# Mutating an antibody against a DUF961 protein

The target is a DUF961 domain-containing protein from Comamonadaceae.

Target sequence: MAHIIKVTGFKAFKGFVNGEGINSGTLFSEVRLDTRYNKPGENIKGGIATEEWKMPDADTVFRMQHIPLPFMVELDVERVSNGKESKEVVLGARPVEHAQPKPATASAASAKAAVPA

Starting antibody Fv, numbered sequentially along each chain: VH: QVQLVQSGAEVKKPGSSVKVSCKASGGSFNDYSISWVRQAPGQGLEYLGEVLPVLGVANYNKKFKGRVTITADKSTSTAYMELSSLRSEDTAVYYCARESIQLSVRYPYEQYWGQGTMVTVSS VL: DVVMTQSPLSLPVTLGQPASISCRSSQSHLYGNGYTNLNWFQQRPGQSPRRLIYKVSNRDSGVPDRFSGSGSGTDFTLKISRVEAEDVGVYYCMQDVGGLWTFGQGTKLEIK

Every structure and outcome here is a computed view of the interface, not a laboratory measurement.

## Heavy Arg106Ser

Heavy Arg106, in CDR-H3, forms salt bridges with target Asp76 and Glu78 and rests against target Leu91. Does serine here weaken or strengthen the predicted grip?

Result: It weakens it. The variant cannot be placed reliably on the target, probably because a short, neutral side chain cannot pair with these acids.

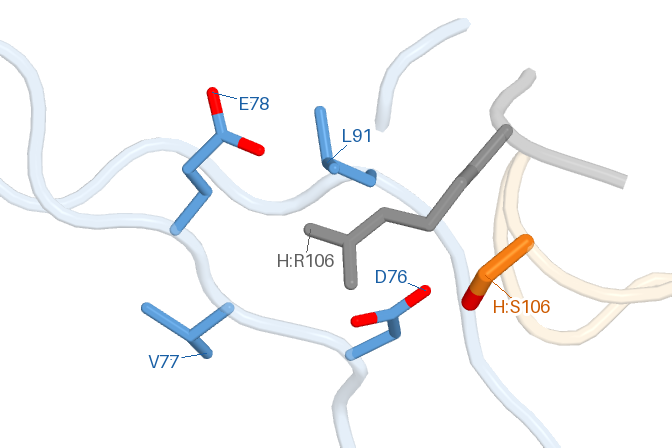
Heavy Arg106Ser overlaid on the baseline pose, with the old side chain gray, the new one orange, and target Asp76, Glu78 and Leu91 blue. Only one of the repeated predictions is pictured each time, with dashes for its possible hydrogen bonds; the discussion ignores those that don't recur across predictions.

## Heavy Asn59Pro and Arg106Gly, light Tyr35Met and Lys55Leu

Heavy Asn59 lies against target His66, and light Tyr35 grazes target Lys14. Heavy Arg106 pairs with target Asp76 and Glu78, and light Lys55 with target Asp57. Does replacing all four improve predicted binding, or is it a liability?

Result: It's a liability. No dependable pose emerges. Removing salt bridges is a likely cause, though no single mutation can be blamed.

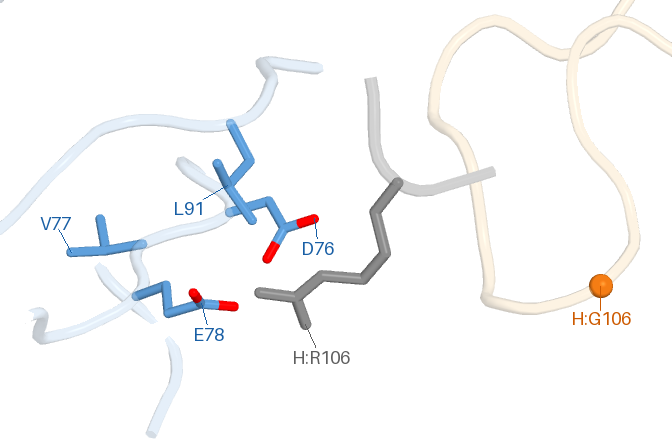
Heavy Arg106Gly overlaid on the baseline pose, beside target Asp76, Glu78 and Leu91.

## Heavy Glu50Asp, light Gly98Pro

Heavy Glu50, in CDR-H2, forms a salt bridge with target Arg63, while light Gly98, in CDR-L3, brushes target Phe62 and Gln65. How is modelled binding affected by a shorter acid and a proline?

Result: It isn't, really, and the baseline stays. Heavy Asp50 loses the bridge, but light Pro98 settles against target Phe62 and heavy Tyr109 hydrogen-bonds to target Arg63. The gains and losses may cancel.

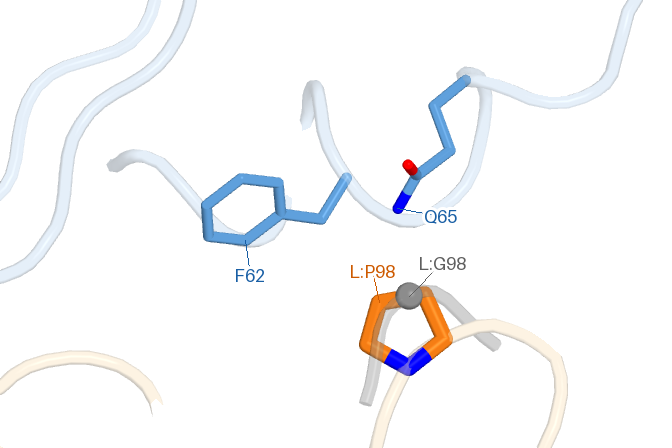
Light Gly98Pro beside target Phe62 and Gln65.

## Heavy Ser104Ile

Heavy Ser104, in CDR-H3, hydrogen-bonds to target Asp76. Would you expect isoleucine to loosen or tighten the computed hold?

Result: It loosens it, leaving the pose uncertain. Isoleucine has no hydroxyl to donate that bond, and its greasy bulk probably suits the neighboring acid poorly.

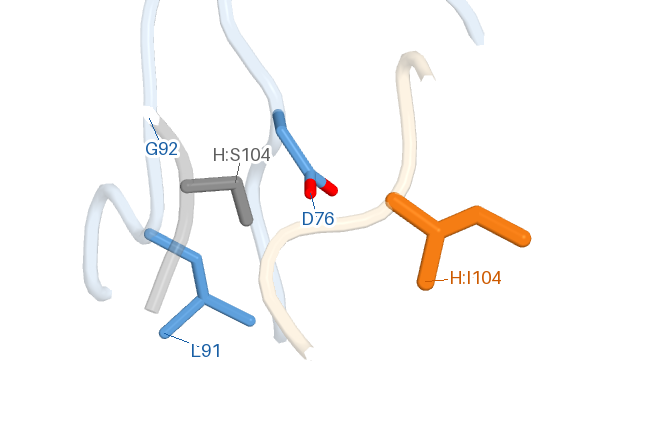
Heavy Ser104Ile overlaid on the baseline pose, near target Asp76, Leu91 and Gly92.

## Heavy Glu99Asp, light Leu30Asp

Heavy Glu99, in CDR-H3, just reaches target Arg63, and light Leu30, in CDR-L1, skims target Phe16. Is aspartate at both positions a predicted improvement or a liability?

Result: A liability, with no convincing placement. The shorter acid may fall short of target Arg63, or the new charge may unsettle CDR-L1, but such faint contacts explain little.

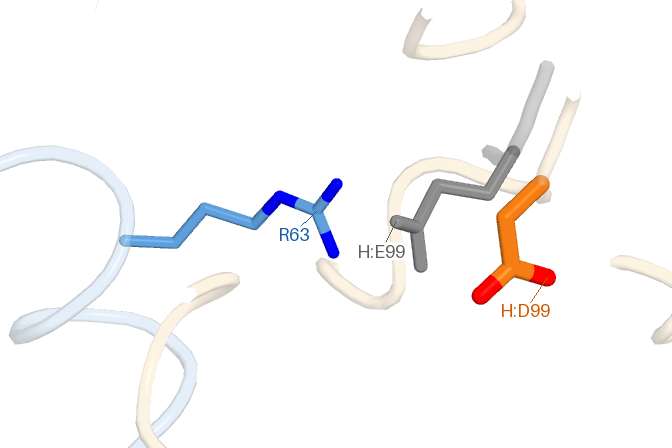
Heavy Glu99Asp beside target Arg63.

## Light Leu30Val

Light Leu30, at the edge of target Phe16, now becomes valine. How is predicted binding affected?

Result: Hardly at all, so the baseline is unchanged. Valine grazes target Lys14 and Gly15, suggesting that this peripheral site tolerates a smaller hydrophobic residue.

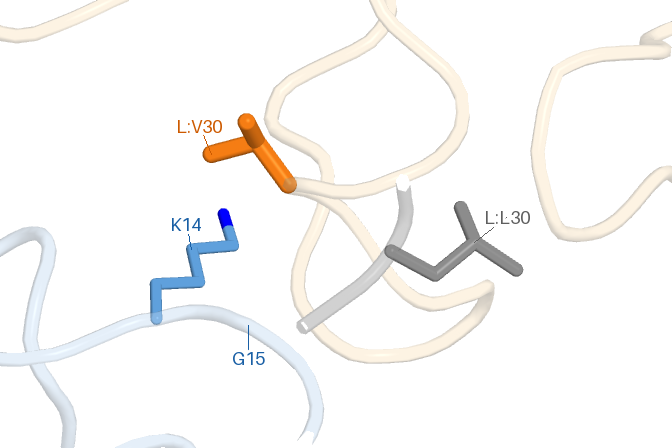
Light Leu30Val near target Lys14 and Gly15, with the old binder overlaid on the new pose.

## Heavy Leu103Gln and Arg106His

In CDR-H3, heavy Leu103 sits against target Asp59, Thr60 and Arg63, and heavy Arg106 bridges to target Asp76 and Glu78. Do glutamine and histidine weaken or strengthen the modelled grip?

Result: They weaken it, and no reliable pose remains. Glutamine makes a hydrophobic contact polar, while histidine is shorter than arginine and mostly uncharged. Either could account for the loss.

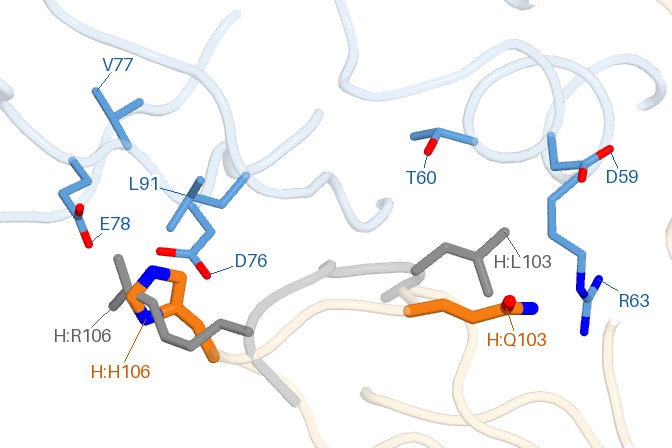
Heavy Leu103Gln and Arg106His overlaid on the baseline pose, near target Asp59, Thr60, Arg63, Asp76 and Glu78.

## Heavy Asp31Phe, Val57Gln, Ser100Thr and Arg106Asn

Heavy Asp31 pairs with target Arg94, heavy Val57 leans on target Ile67 and Pro68, and heavy Ser100 brushes target Arg63. Heavy Arg106 engages target Asp76 and Glu78. Do these mutations help or hurt computed binding?

Result: They hurt it, and the antibody's placement is unclear. Losing heavy Arg106 is costly even alone and may suffice here, so the other mutations cannot be judged.

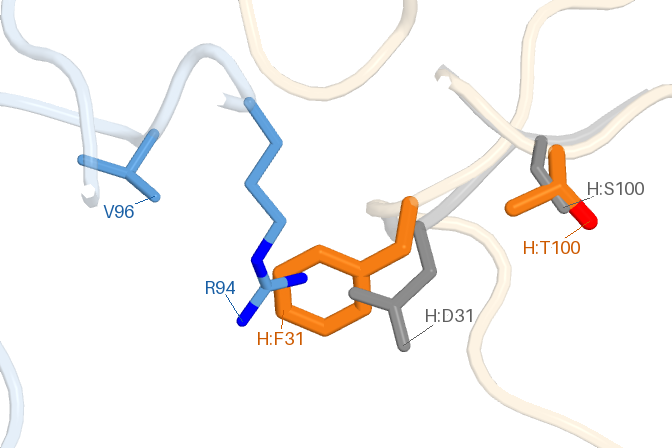
Heavy Asp31Phe and Ser100Thr overlaid on the baseline pose, with target Arg94 and Val96.

## Heavy Leu103Trp, light Thr36Ser

Heavy Leu103 contacts target Asp59, Thr60 and Arg63, while light Thr36, in CDR-L1, scarcely meets target Lys14. How does predicted binding respond to tryptophan and serine?

Result: Positively, and this variant becomes the baseline. The pose shifts, and heavy Trp103 lies across target Glu74, Asp76, Gly92, Ala93 and Arg94, with a backbone-to-backbone hydrogen bond to Ala93. Heavy Ile101 and Gln102 give up their packing against target Arg94.

Light Ser36 has no lasting contact. The broad tryptophan ring covering the target's strands is therefore the likelier contributor, although neither mutation is tested alone.

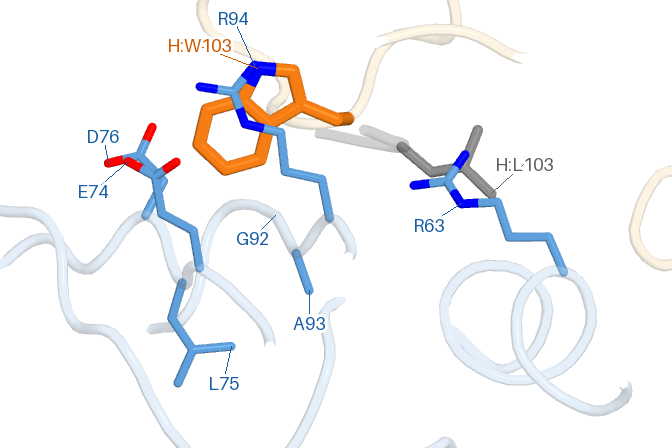
Heavy Leu103Trp among target Arg63, Glu74, Asp76, Gly92, Ala93 and Arg94.

## Heavy Gln111Asn

Heavy Gln111, in CDR-H3, has no consistent contact with the target. Does shortening it weaken or strengthen the predicted grip?

Result: Neither; the grip is essentially unchanged, and the baseline stays. Asparagine also keeps clear of the target, which probably explains the indifference.

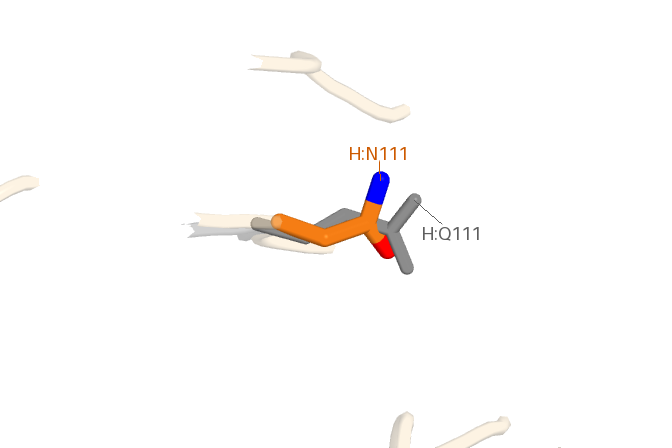
Heavy Gln111Asn, with the old binder overlaid on the new pose and no target residue close enough to draw.

## Heavy Asp31Arg, Leu52Phe, Gln102Glu and Tyr109Thr

Heavy Asp31, in CDR-H1, bridges to target Arg94, and heavy Leu52, in CDR-H2, rests on target Pro95. In CDR-H3, heavy Gln102 grazes target Arg63, while heavy Tyr109 has no stable target partner. Does this set improve modelled binding, or is it a liability?

Result: It improves binding, and all four mutations join the baseline. In a shifted pose, heavy Phe52 meets target Arg63, His66, Ile67 and Pro95. Heavy Arg31 lies against target Arg94 despite their like charges, and heavy Glu102 and Thr109 make no persistent contact. The wider aromatic packing may outweigh the lost salt bridge, but the effects cannot be separated.

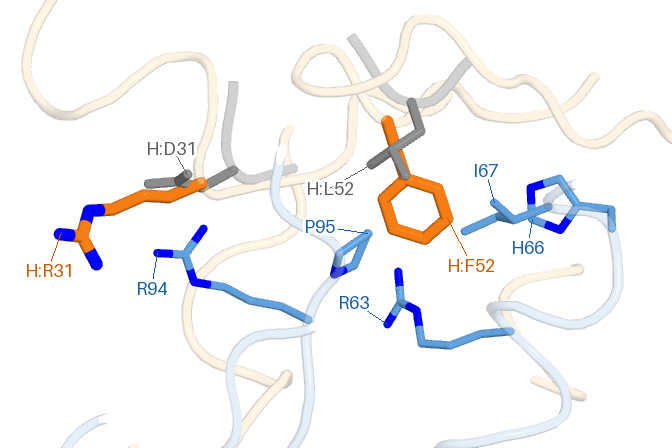
Heavy Leu52Phe and Asp31Arg with target Arg63, His66, Ile67, Arg94 and Pro95.

## Heavy Tyr107Lys

Heavy Tyr107, in CDR-H3, only brushes target Asp76. How is computed binding affected by lysine?

Result: Positively, and the mutation is carried forward. The pose moves, heavy Val57 leaves target Ile67, and the lysine finds no steady partner. The contacts do not explain the gain, though longer-range attraction to target Asp76 and Glu78 is possible.

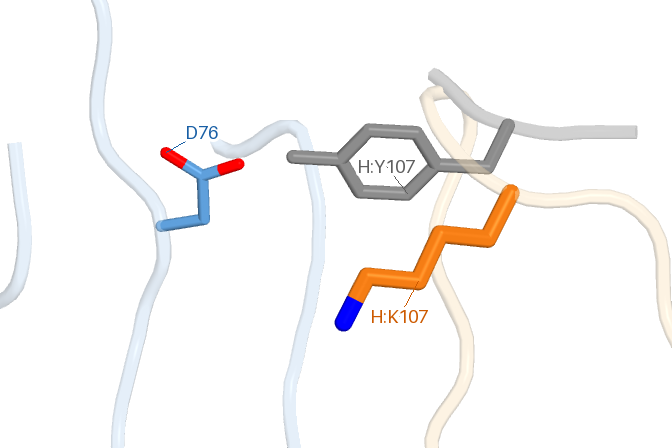
Heavy Tyr107Lys near target Asp76.

## Light Lys55Arg and Gly99Ser

Light Lys55, in CDR-L2, forms a salt bridge with target Asp57, and light Gly99, in CDR-L3, skims target Arg63. Would you say these mutations weaken or strengthen the predicted hold?

Result: They weaken it. Light Arg55 keeps the charge but loses the bridge, and light Ser99 still only skims target Arg63. Heavy Trp103 loses its packing against target Val90, Leu91 and Gly92. These losses seem to outweigh gains elsewhere, including a backbone hydrogen bond between heavy Ser100 and target Arg63.

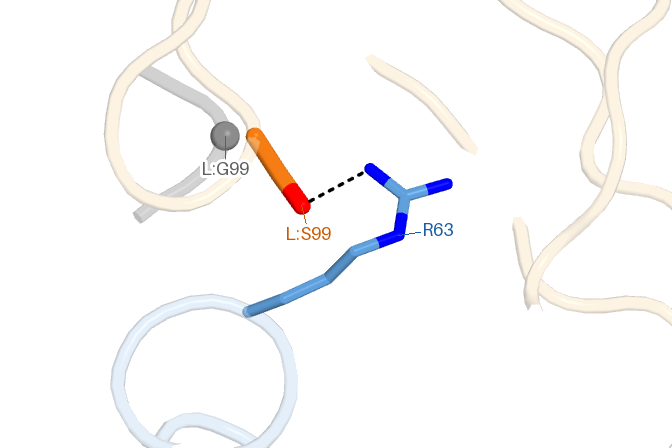
Light Gly99Ser beside target Arg63.

## Heavy Arg31Gln and Trp103Gln, light Asn33Ser and Gly98Ala

In the baseline, heavy Trp103 spans target Pro56, Thr60 and Val90 through Ala93, and heavy Arg31 adjoins target Arg94. Light Asn33 grazes target Phe16, and light Gly98 brushes target Phe62, Arg63 and Gln65. Is replacing them a predicted improvement or a liability?

Result: A severe liability, with no trustworthy pose. Glutamine cannot supply tryptophan's broad nonpolar surface, which is the likeliest cause, though the other mutations may contribute.

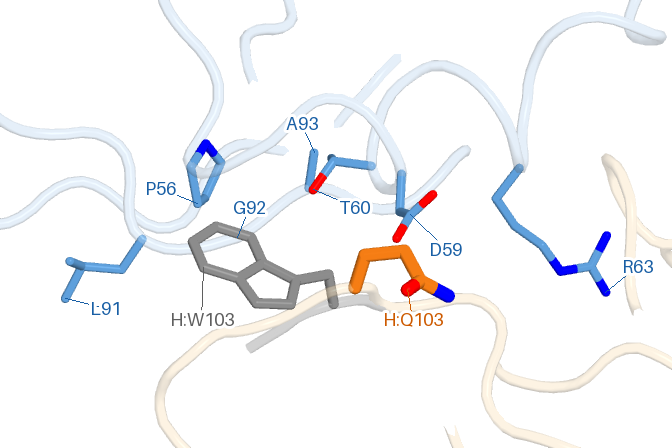
Heavy Trp103Gln among target Pro56, Thr60, Leu91, Gly92 and Ala93.

## Heavy Phe52Gln and Asn59Ser, light Leu30Val and Tyr31Thr

Heavy Phe52 presses against target Arg63, His66 and Ile67, and heavy Asn59 also meets that histidine. Light Leu30 just reaches target Gly15, while light Tyr31 rests on target Lys14. How is modelled binding affected by these smaller side chains?

Result: Very negatively, and the pose is unresolved. Light Leu30Val is neutral in the starting design, so suspicion falls on the others, especially the loss of the aromatic rings.

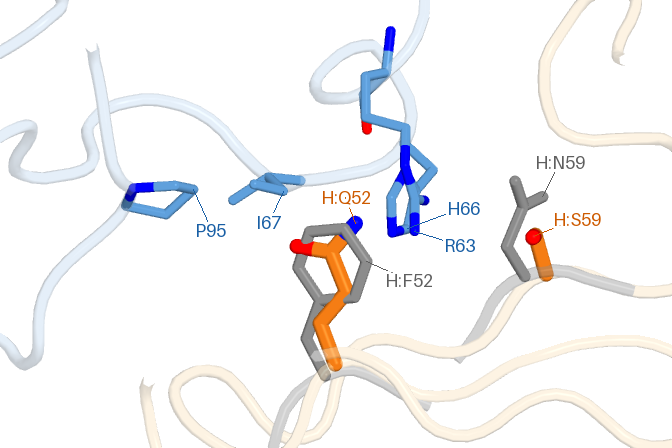
Heavy Phe52Gln and Asn59Ser overlaid on the baseline pose, near target Arg63, His66, Ile67 and Pro95.

## What the predictions favor

The best design carries heavy Asp31Arg, Leu52Phe, Gln102Glu, Leu103Trp, Tyr107Lys and Tyr109Thr, plus light Thr36Ser. Its predicted binding is far better than the starting design's, with moderate confidence in the interface.

Final sequence: VH: QVQLVQSGAEVKKPGSSVKVSCKASGGSFNRYSISWVRQAPGQGLEYLGEVFPVLGVANYNKKFKGRVTITADKSTSTAYMELSSLRSEDTAVYYCARESIEWSVRKPTEQYWGQGTMVTVSS VL: DVVMTQSPLSLPVTLGQPASISCRSSQSHLYGNGYSNLNWFQQRPGQSPRRLIYKVSNRDSGVPDRFSGSGSGTDFTLKISRVEAEDVGVYYCMQDVGGLWTFGQGTKLEIK

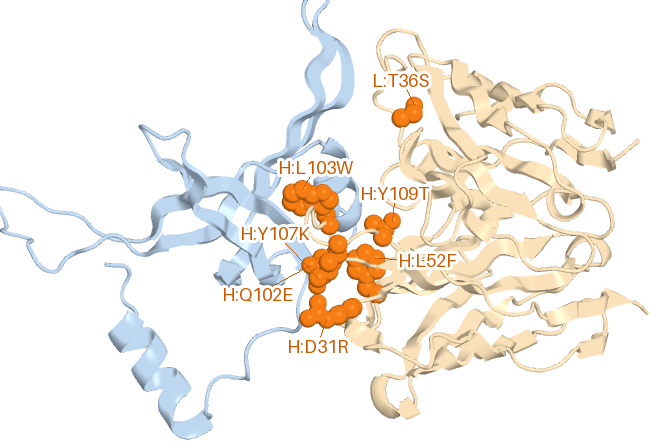
The final complex, with the target pale blue, the binder pale orange and the mutated side chains as orange spheres.

The predictions favor aromatic bulk at the center: heavy Trp103 against target Pro56, Thr60 and the Val90 to Ala93 strand, and heavy Phe52 against target Arg63, His66 and Ile67. Both arrive alongside other mutations, so their individual value is inferred. Hydrophobic heavy Val54, Leu55, Val57, Ile101 and Val105 extend the packing.

Around that center, they mostly favor complementary polar groups. The clearest cases are heavy Arg106, reaching target Asp76 and Glu78, and the small, polar heavy Ser104. Heavy Glu50 and Glu99 pair with target Arg63, heavy Lys74 with target Glu97, and light Lys55 with target Asp57. Lysine is also preferred to tyrosine at heavy position 107, despite lacking a stable contact.

They argue against giving up the long, charged side chain of heavy Arg106, putting hydrophobic bulk at heavy position 104, or trading the central aromatics for glutamine. Even light Lys55Arg deserves caution, since keeping a charge does not guarantee keeping its salt bridge.